# Substitutions in a minibinder against molybdopterin synthase

The target is the catalytic subunit of a bacterial molybdopterin synthase.

Target sequence: MKLSLDKLIEKIKMHPEIGMIACHLGIVRGYSKSGEPIKYLKVKYNRRALIEIVNDLKRKPGIKEILVEIAEGERQIGEWIMVVLVAGDTREHTFLVLQQLVDLIKKKVTEKEEY

Starting binder sequence: MSDKDAIKIGKNLFEIILEELIEMFKKGEKIEEKKFSFKIGNFKISFVAKDDDDTTKSLTMGIEDLEEQEEKKKKNQ

Predicted structure:
């Protein structure tokens, strides 16, 4: 997913029900939790769990759109593994759901192994 | 400053900040939390870059329509 400021601003202008678009990019870190260097990650995700979580969060107050892309397989340092976009009516509604969605993806959807 | 000029300046700043954050992420170095925000006309653009969890760094971007938020505040009053 490529982020274009022009396209995102145009989307908000064309859709007055949208007051904010927030996007979260998860990117491979070059070191482990303990601070040791890593070479890459291997990523898997549970598609059914993702669909259920997204459908549930779309029903939260003020949410207008949710888009999620998750990269599977071998991911090098600096590559994205997760892109999450939430469009909502207010800043508060949008960020709340973005935070909830990212947390749930990490807990229930993705599995990551360091190498 | 006109809206046209503000949009042009904001686009350039957005691209500069995004490119710098991407290059920082590619280096694989530890990141202290960094926050940037600026306005383009009625829109507030914000970035938060940080170490996210055990295995990832995150870049969170927000594009907020400030005029829309003000309208909702008036309705709640």
């Amino acid at each position: 997913m490529k982020l274009s400021l022009d396209k995102l601003i145009e989307k908000i202008k064309m859709h007055p029900e949208i007051g904010m678009i927030a996007c979260h990019l998860g990117i491979v870190r070059g070191y482990s939790k303990s601070g040791e260097p890593i070479k890459y990650l291997k990523v898997k995700y549970n598609r059914r769990a993702l669909i259920e979580i997204v459908n549930d969060l779309k029903r939260k107050p003020g949410i207008k759109e949710i888009l999620v892309e998750i990269a599977e397989g071998e991911r090098q340092i600096g590559e994205w593994i997760m892109v999450v976009l939430v469009a909502g009516d207010t800043r508060e509604h949008t960020f709340l759901v973005l935070q909830q969605l990212v947390d749930l993806i990490k807990k229930k959807v993705t599995e990551k192994e360091e190498y | 400053m006109s809206d046209k000029d503000a949009i042009k300046i904001g686009k350039n700043l957005f691209e500069i900040i995004l490119e710098e954050l991407i290059e920082m992420f590619k280096k694989g170095e530890k990141i202290e939390e960094k926050k940037f925000s600026f306005k383009i006309g009625n829109f507030k653009i914000s970035f938060v870059a940080k170490d996210d969890d055990d295995t990832t760094k995150s870049l969170t971007m927000g594009i907020e329509d400030l005029e829309e938020q003000e309208e909702k505040k008036k309705k709640n009053q």

All structures and binding outcomes here are computed predictions, not laboratory measurements.

## S58D

S58D ranks about level with the starting design, which remains the incumbent, the best design so far. In binder strand 3, Ser58 only grazes target His24 and Leu25. Aspartate rests against His24 and forms a salt bridge with target Lys106, but a backbone hydrogen bond between binder Thr55 and target Arg29 is lost, perhaps cancelling the gain.

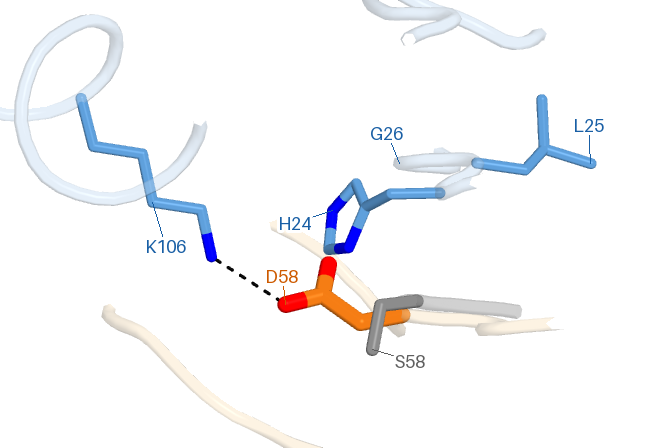
S58D near target His24, Leu25 and Lys106, with the old side chain gray, the new one orange and target residues blue. Only one of the repeated predictions is pictured each time, with dashes for its possible hydrogen bonds; a bond that most other predictions lack is treated as absent in the text.

## D53P

Predicted affinity hardly moves with D53P. Proline removes this loop position's salt bridge to target Lys106, but binder Asp54 takes over the pairing, which may explain the tolerance.

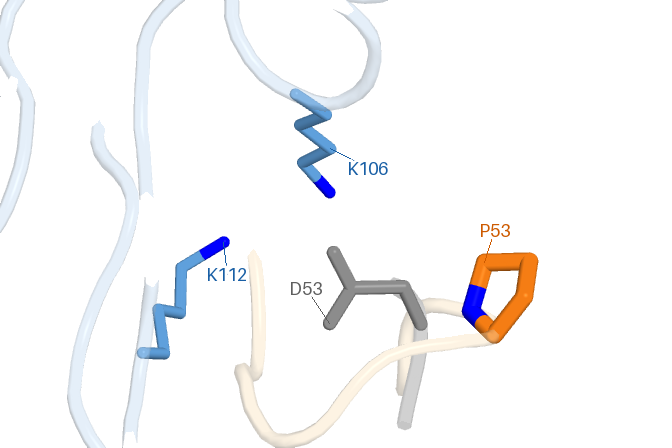
D53P with target Lys106 and Lys112.

## I63S

The I63S mutant ranks far worse. In strand 3, Ile63 nestles against target Leu5, Leu8 and Ile12 while its backbone bonds to target Ile21. Small, polar serine probably cannot cover this hydrophobic patch, though the mutant's placement is too uncertain to assign contacts.

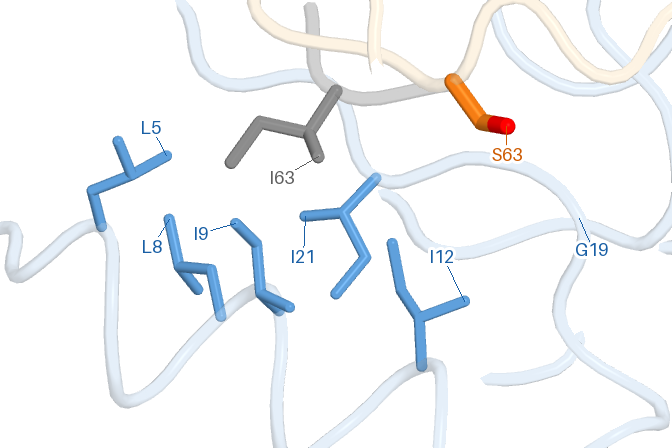
I63S laid onto the earlier design's pose, with target Leu5, Leu8, Ile12 and Ile21.

## D65S

D65S leaves the modelled interaction essentially unchanged. Serine gives up the aspartate's packing against target Ile12 and Gly19 but keeps the backbone hydrogen bond to Gly19. The side chain at this strand 3 position seems to matter little.

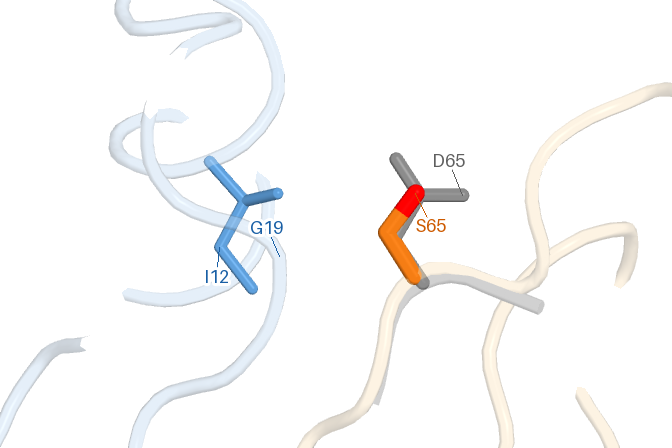
D65S beside target Ile12 and Gly19.

## D53E

The calculation is indifferent to D53E. Glutamate retains the negative charge yet loses the salt bridge to target Lys106, and binder Asp54 again steps in. As with proline, a neighboring acid appears to be enough.

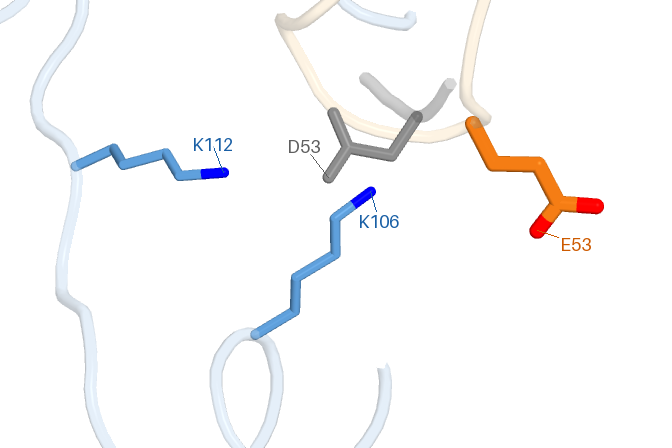
D53E with target Lys106 and Lys112.

## D3F

D3F is predicted to bind far more tightly and becomes the incumbent. Asp3, in binder helix 1, has no stable partner, whereas phenylalanine lies against target Met14, Ile18, Gly19, Met20 and Ile21. Burying an aromatic ring on this largely nonpolar surface probably drives the gain. Further along the helix, binder Ile7, Lys11 and Phe14 add contacts, while Phe43 in strand 2 loses its own.

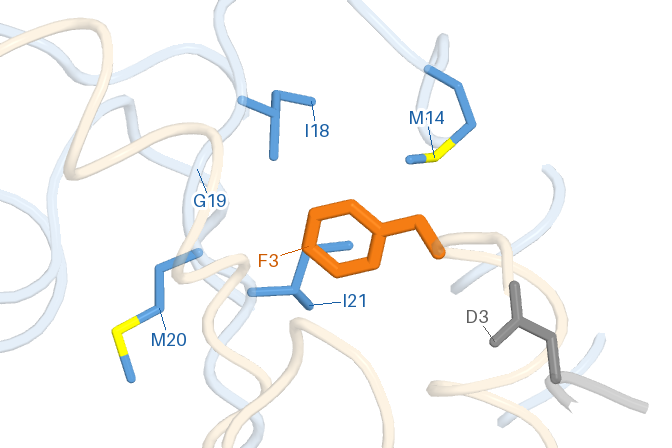
D3F, with the old binder laid onto the new pose, among target Met14, Ile18, Gly19, Met20 and Ile21.

## G62S/I63R

G62S/I63R is heavily disfavored by the calculation. In the incumbent's strand 3, Gly62 skims target Met20, Ile21, Ala22 and Phe95, and Ile63 makes its backbone bond to Ile21. The mutant cannot be placed reliably. Serine may crowd the strand, or arginine may bring charge into nonpolar surroundings, but their effects cannot be separated.

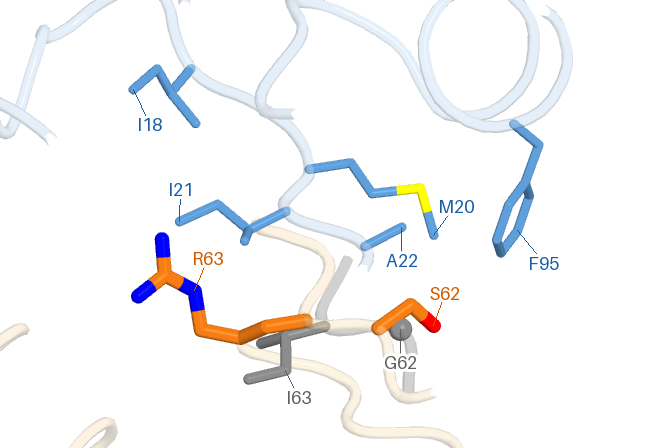
G62S/I63R near target Met20, Ile21, Ala22 and Phe95.

## E29D

E29D ranks about the same as the incumbent. Either acid in this binder loop only brushes target Tyr31, so shortening the side chain has little to disturb.

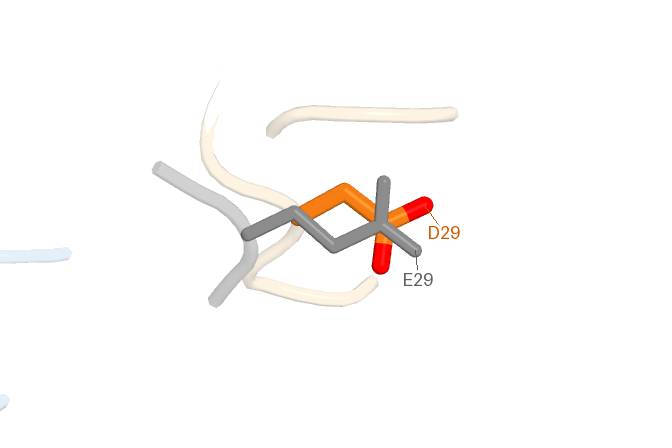
E29D, with no target residue close enough to draw.

## F14I/T56Y

With F14I/T56Y, predicted affinity is lower. In helix 1, Ile14 keeps the phenylalanine's contacts with target Leu5 and Leu25. In strand 3, Thr56 touches target Ile27, and tyrosine also reaches Gly26, Ile81, Met82 and Lys106. However, binder Thr55 loses its backbone bond to target Arg29, and binder Leu18 and Thr60 lose packing. The bulky ring may unsettle the strand, although either substitution could be responsible.

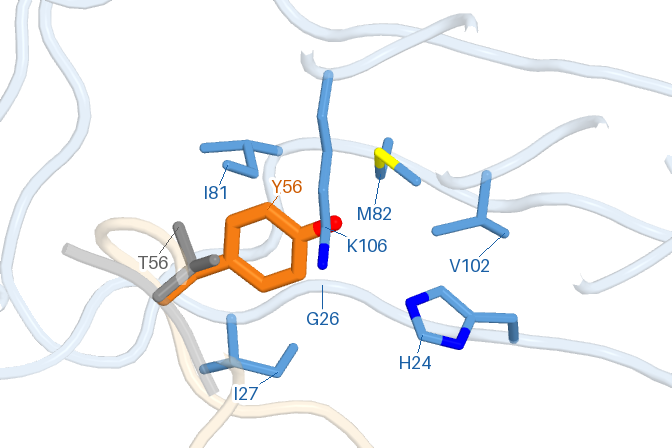
T56Y among target Gly26, Ile27, Ile81, Met82 and Lys106.

## E29I

E29I makes no appreciable difference to the ranking. Isoleucine loses the glutamate's faint contact with target Tyr31 and finds no lasting replacement. A hydrophobic side chain presumably helps only where it has a surface to cover.

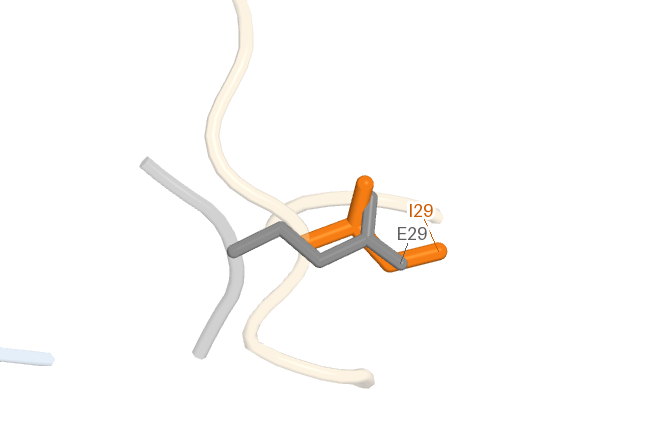
E29I, with no target residue within drawing range.

## M61D

The modelled interaction gets much weaker with M61D. The backbone bond from this strand 3 position to target Cys23 survives, but binder Phe3 loses contact with target Met14, Gly19 and Met20. A carboxylate is costly to remove from water, and accommodating it here may disturb how helix 1 sits.

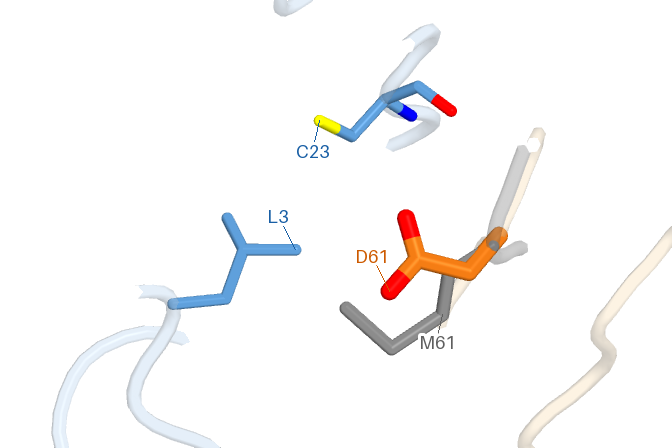
M61D beside target Leu3 and Cys23.

## K57T

K57T ranks better and joins D3F in the incumbent. Lys57, in strand 3, lies against target Arg29, bringing like charges together. Threonine keeps the backbone bond to target Ile27 and probably helps by removing that repulsion; its branched side chain also suits a strand. Binder Asp51 now packs against Arg29, while binder Thr55 touches target Ile38 and hydrogen-bonds to target Lys112.

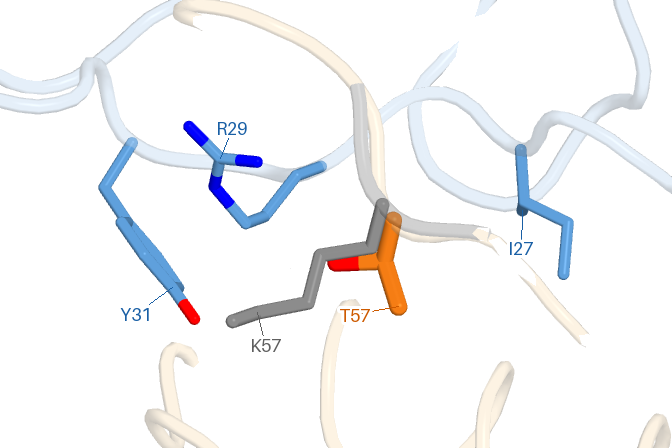
K57T with target Ile27, Arg29 and Tyr31.

## E29D on the D3F/K57T background

On this incumbent, E29D again leaves predicted affinity about where it was. Both glutamate and aspartate still make only glancing contact with target Tyr31.

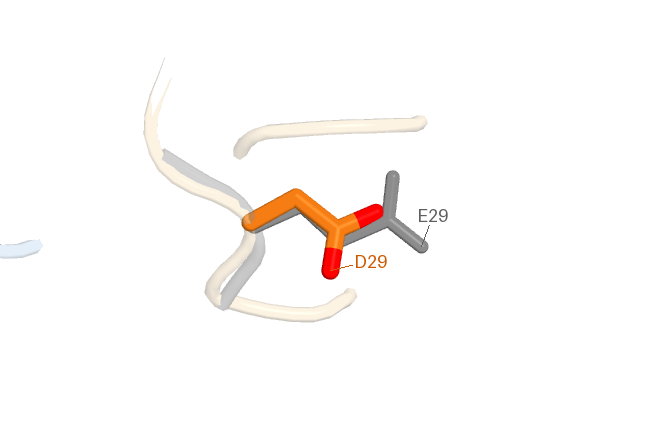
E29D, with no target residue near enough to show.

## F3W/L59E

F3W/L59E is predicted to bind far more weakly. Tryptophan keeps target Ile18 and Ile21 but trades Met14, Gly19 and Met20 for target Lys11, Glu65, Leu67, Leu85 and Ala87. The binder's own Lys11 loses its salt bridge to target Asp6, suggesting that helix 1 shifts. In strand 3, Glu59 retains the leucine's backbone bond to target Leu25 but sets a charged side chain against nonpolar Ile27. Either the larger ring or the new charge could account for the drop.

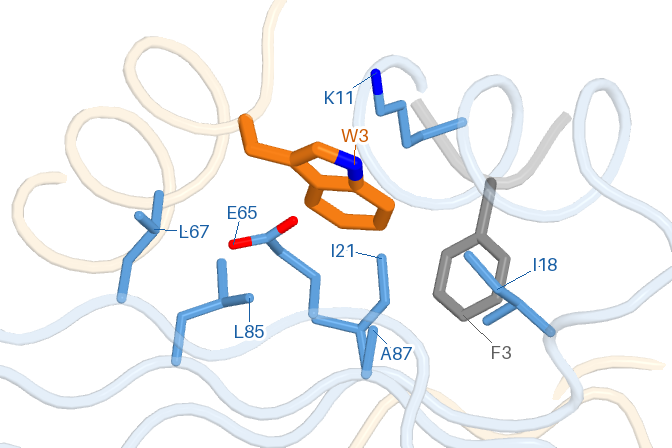
F3W, with the old binder laid onto the new pose, near target Lys11, Ile18, Ile21, Leu67 and Leu85.

## K30N

K30N is neither favored nor disfavored by the calculation. Like lysine, asparagine in this loop leans on target Tyr31, and it adds hydrogen bonds there. Binder Ile31 and Thr55 meanwhile lose hydrogen bonds to target Tyr31 and Lys112, respectively, so the changes may balance.

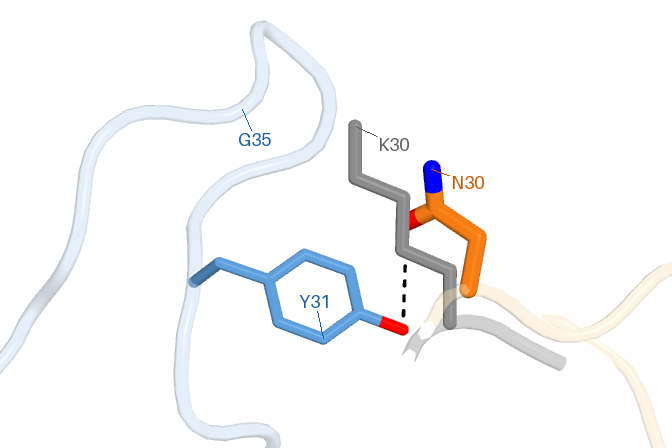
K30N beside target Tyr31 and Gly35.

## F25I/T55S

Predicted affinity is higher for F25I/T55S, which becomes the incumbent. In helix 1, Ile25 keeps the phenylalanine's contact with target Ile27 but not with Arg29. In the loop, Ser55 preserves the threonine's backbone bond to target Arg29 and its packing with Leu41 and Glu114, while releasing Ile38 and Lys112.

Binder Asp52 gains a backbone hydrogen bond to target Arg29, and binder Asp54 a salt bridge to target Lys106, although binder Asp51 loses its bridge to Arg29. Smaller side chains may let the acidic loop settle, but neither substitution can be credited alone.

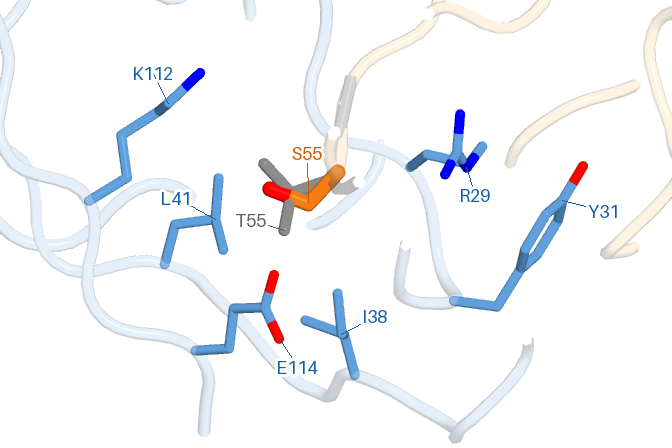
T55S among target Arg29, Ile38, Leu41, Lys112 and Glu114.

## The design carrying D3F/F25I/T55S/K57T

The best design overall carries D3F/F25I/T55S/K57T. It ranks far better than the start, and its interface is predicted with confidence.

Final binder sequence: MSFKDAIKIGKNLFEIILEELIEMIKKGEKIEEKKFSFKIGNFKISFVAKDDDDSTTSLTMGIEDLEEQEEKKKKNQ

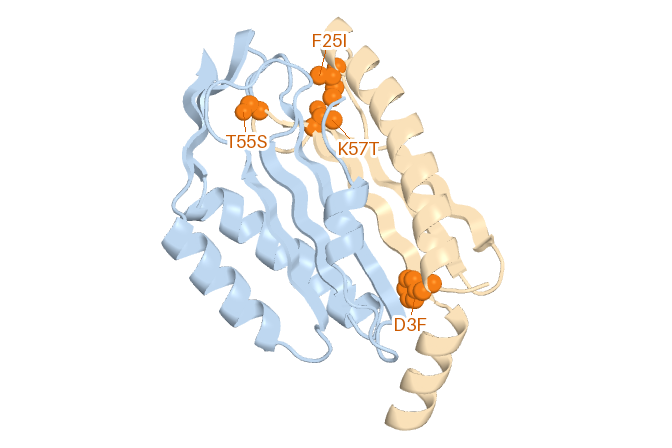
The final complex, with the target pale blue, the binder pale orange and side chains that differ from the start as orange spheres.

## What this target wants from a binder

The predictions favor a binder strand that pairs with the target's backbone. Binder positions 55, 57, 59, 61, 63 and 65 bond to target Arg29, Ile27, Leu25, Cys23, Ile21 and Gly19, respectively. Side chains still matter along this ladder: hydrophobic Met61 and Ile63 are preferred to the polar replacements tried, and neutral threonine is preferred to lysine at 57.

Binder helix 1 supplies a hydrophobic face. Phenylalanine at position 3 covers the patch around target Met14 and Ile21, supported by binder Ile7, Phe14, Leu18 and Ile25. Complementary charges complete the modelled interface, with binder Lys11 meeting target Asp6, binder Glu64 meeting target Arg91, and binder Asp52 and Asp54 meeting target Lys106.

The calculation argues against aspartate at binder position 61, serine at 63 and a positive charge beside target Arg29. G62S/I63R, F14I/T56Y and F3W/L59E are disfavored as pairs, even where a larger ring reaches further across the target. Binder positions 29, 30, 53, 58 and 65 tolerate the substitutions tried, with no clear predicted gain.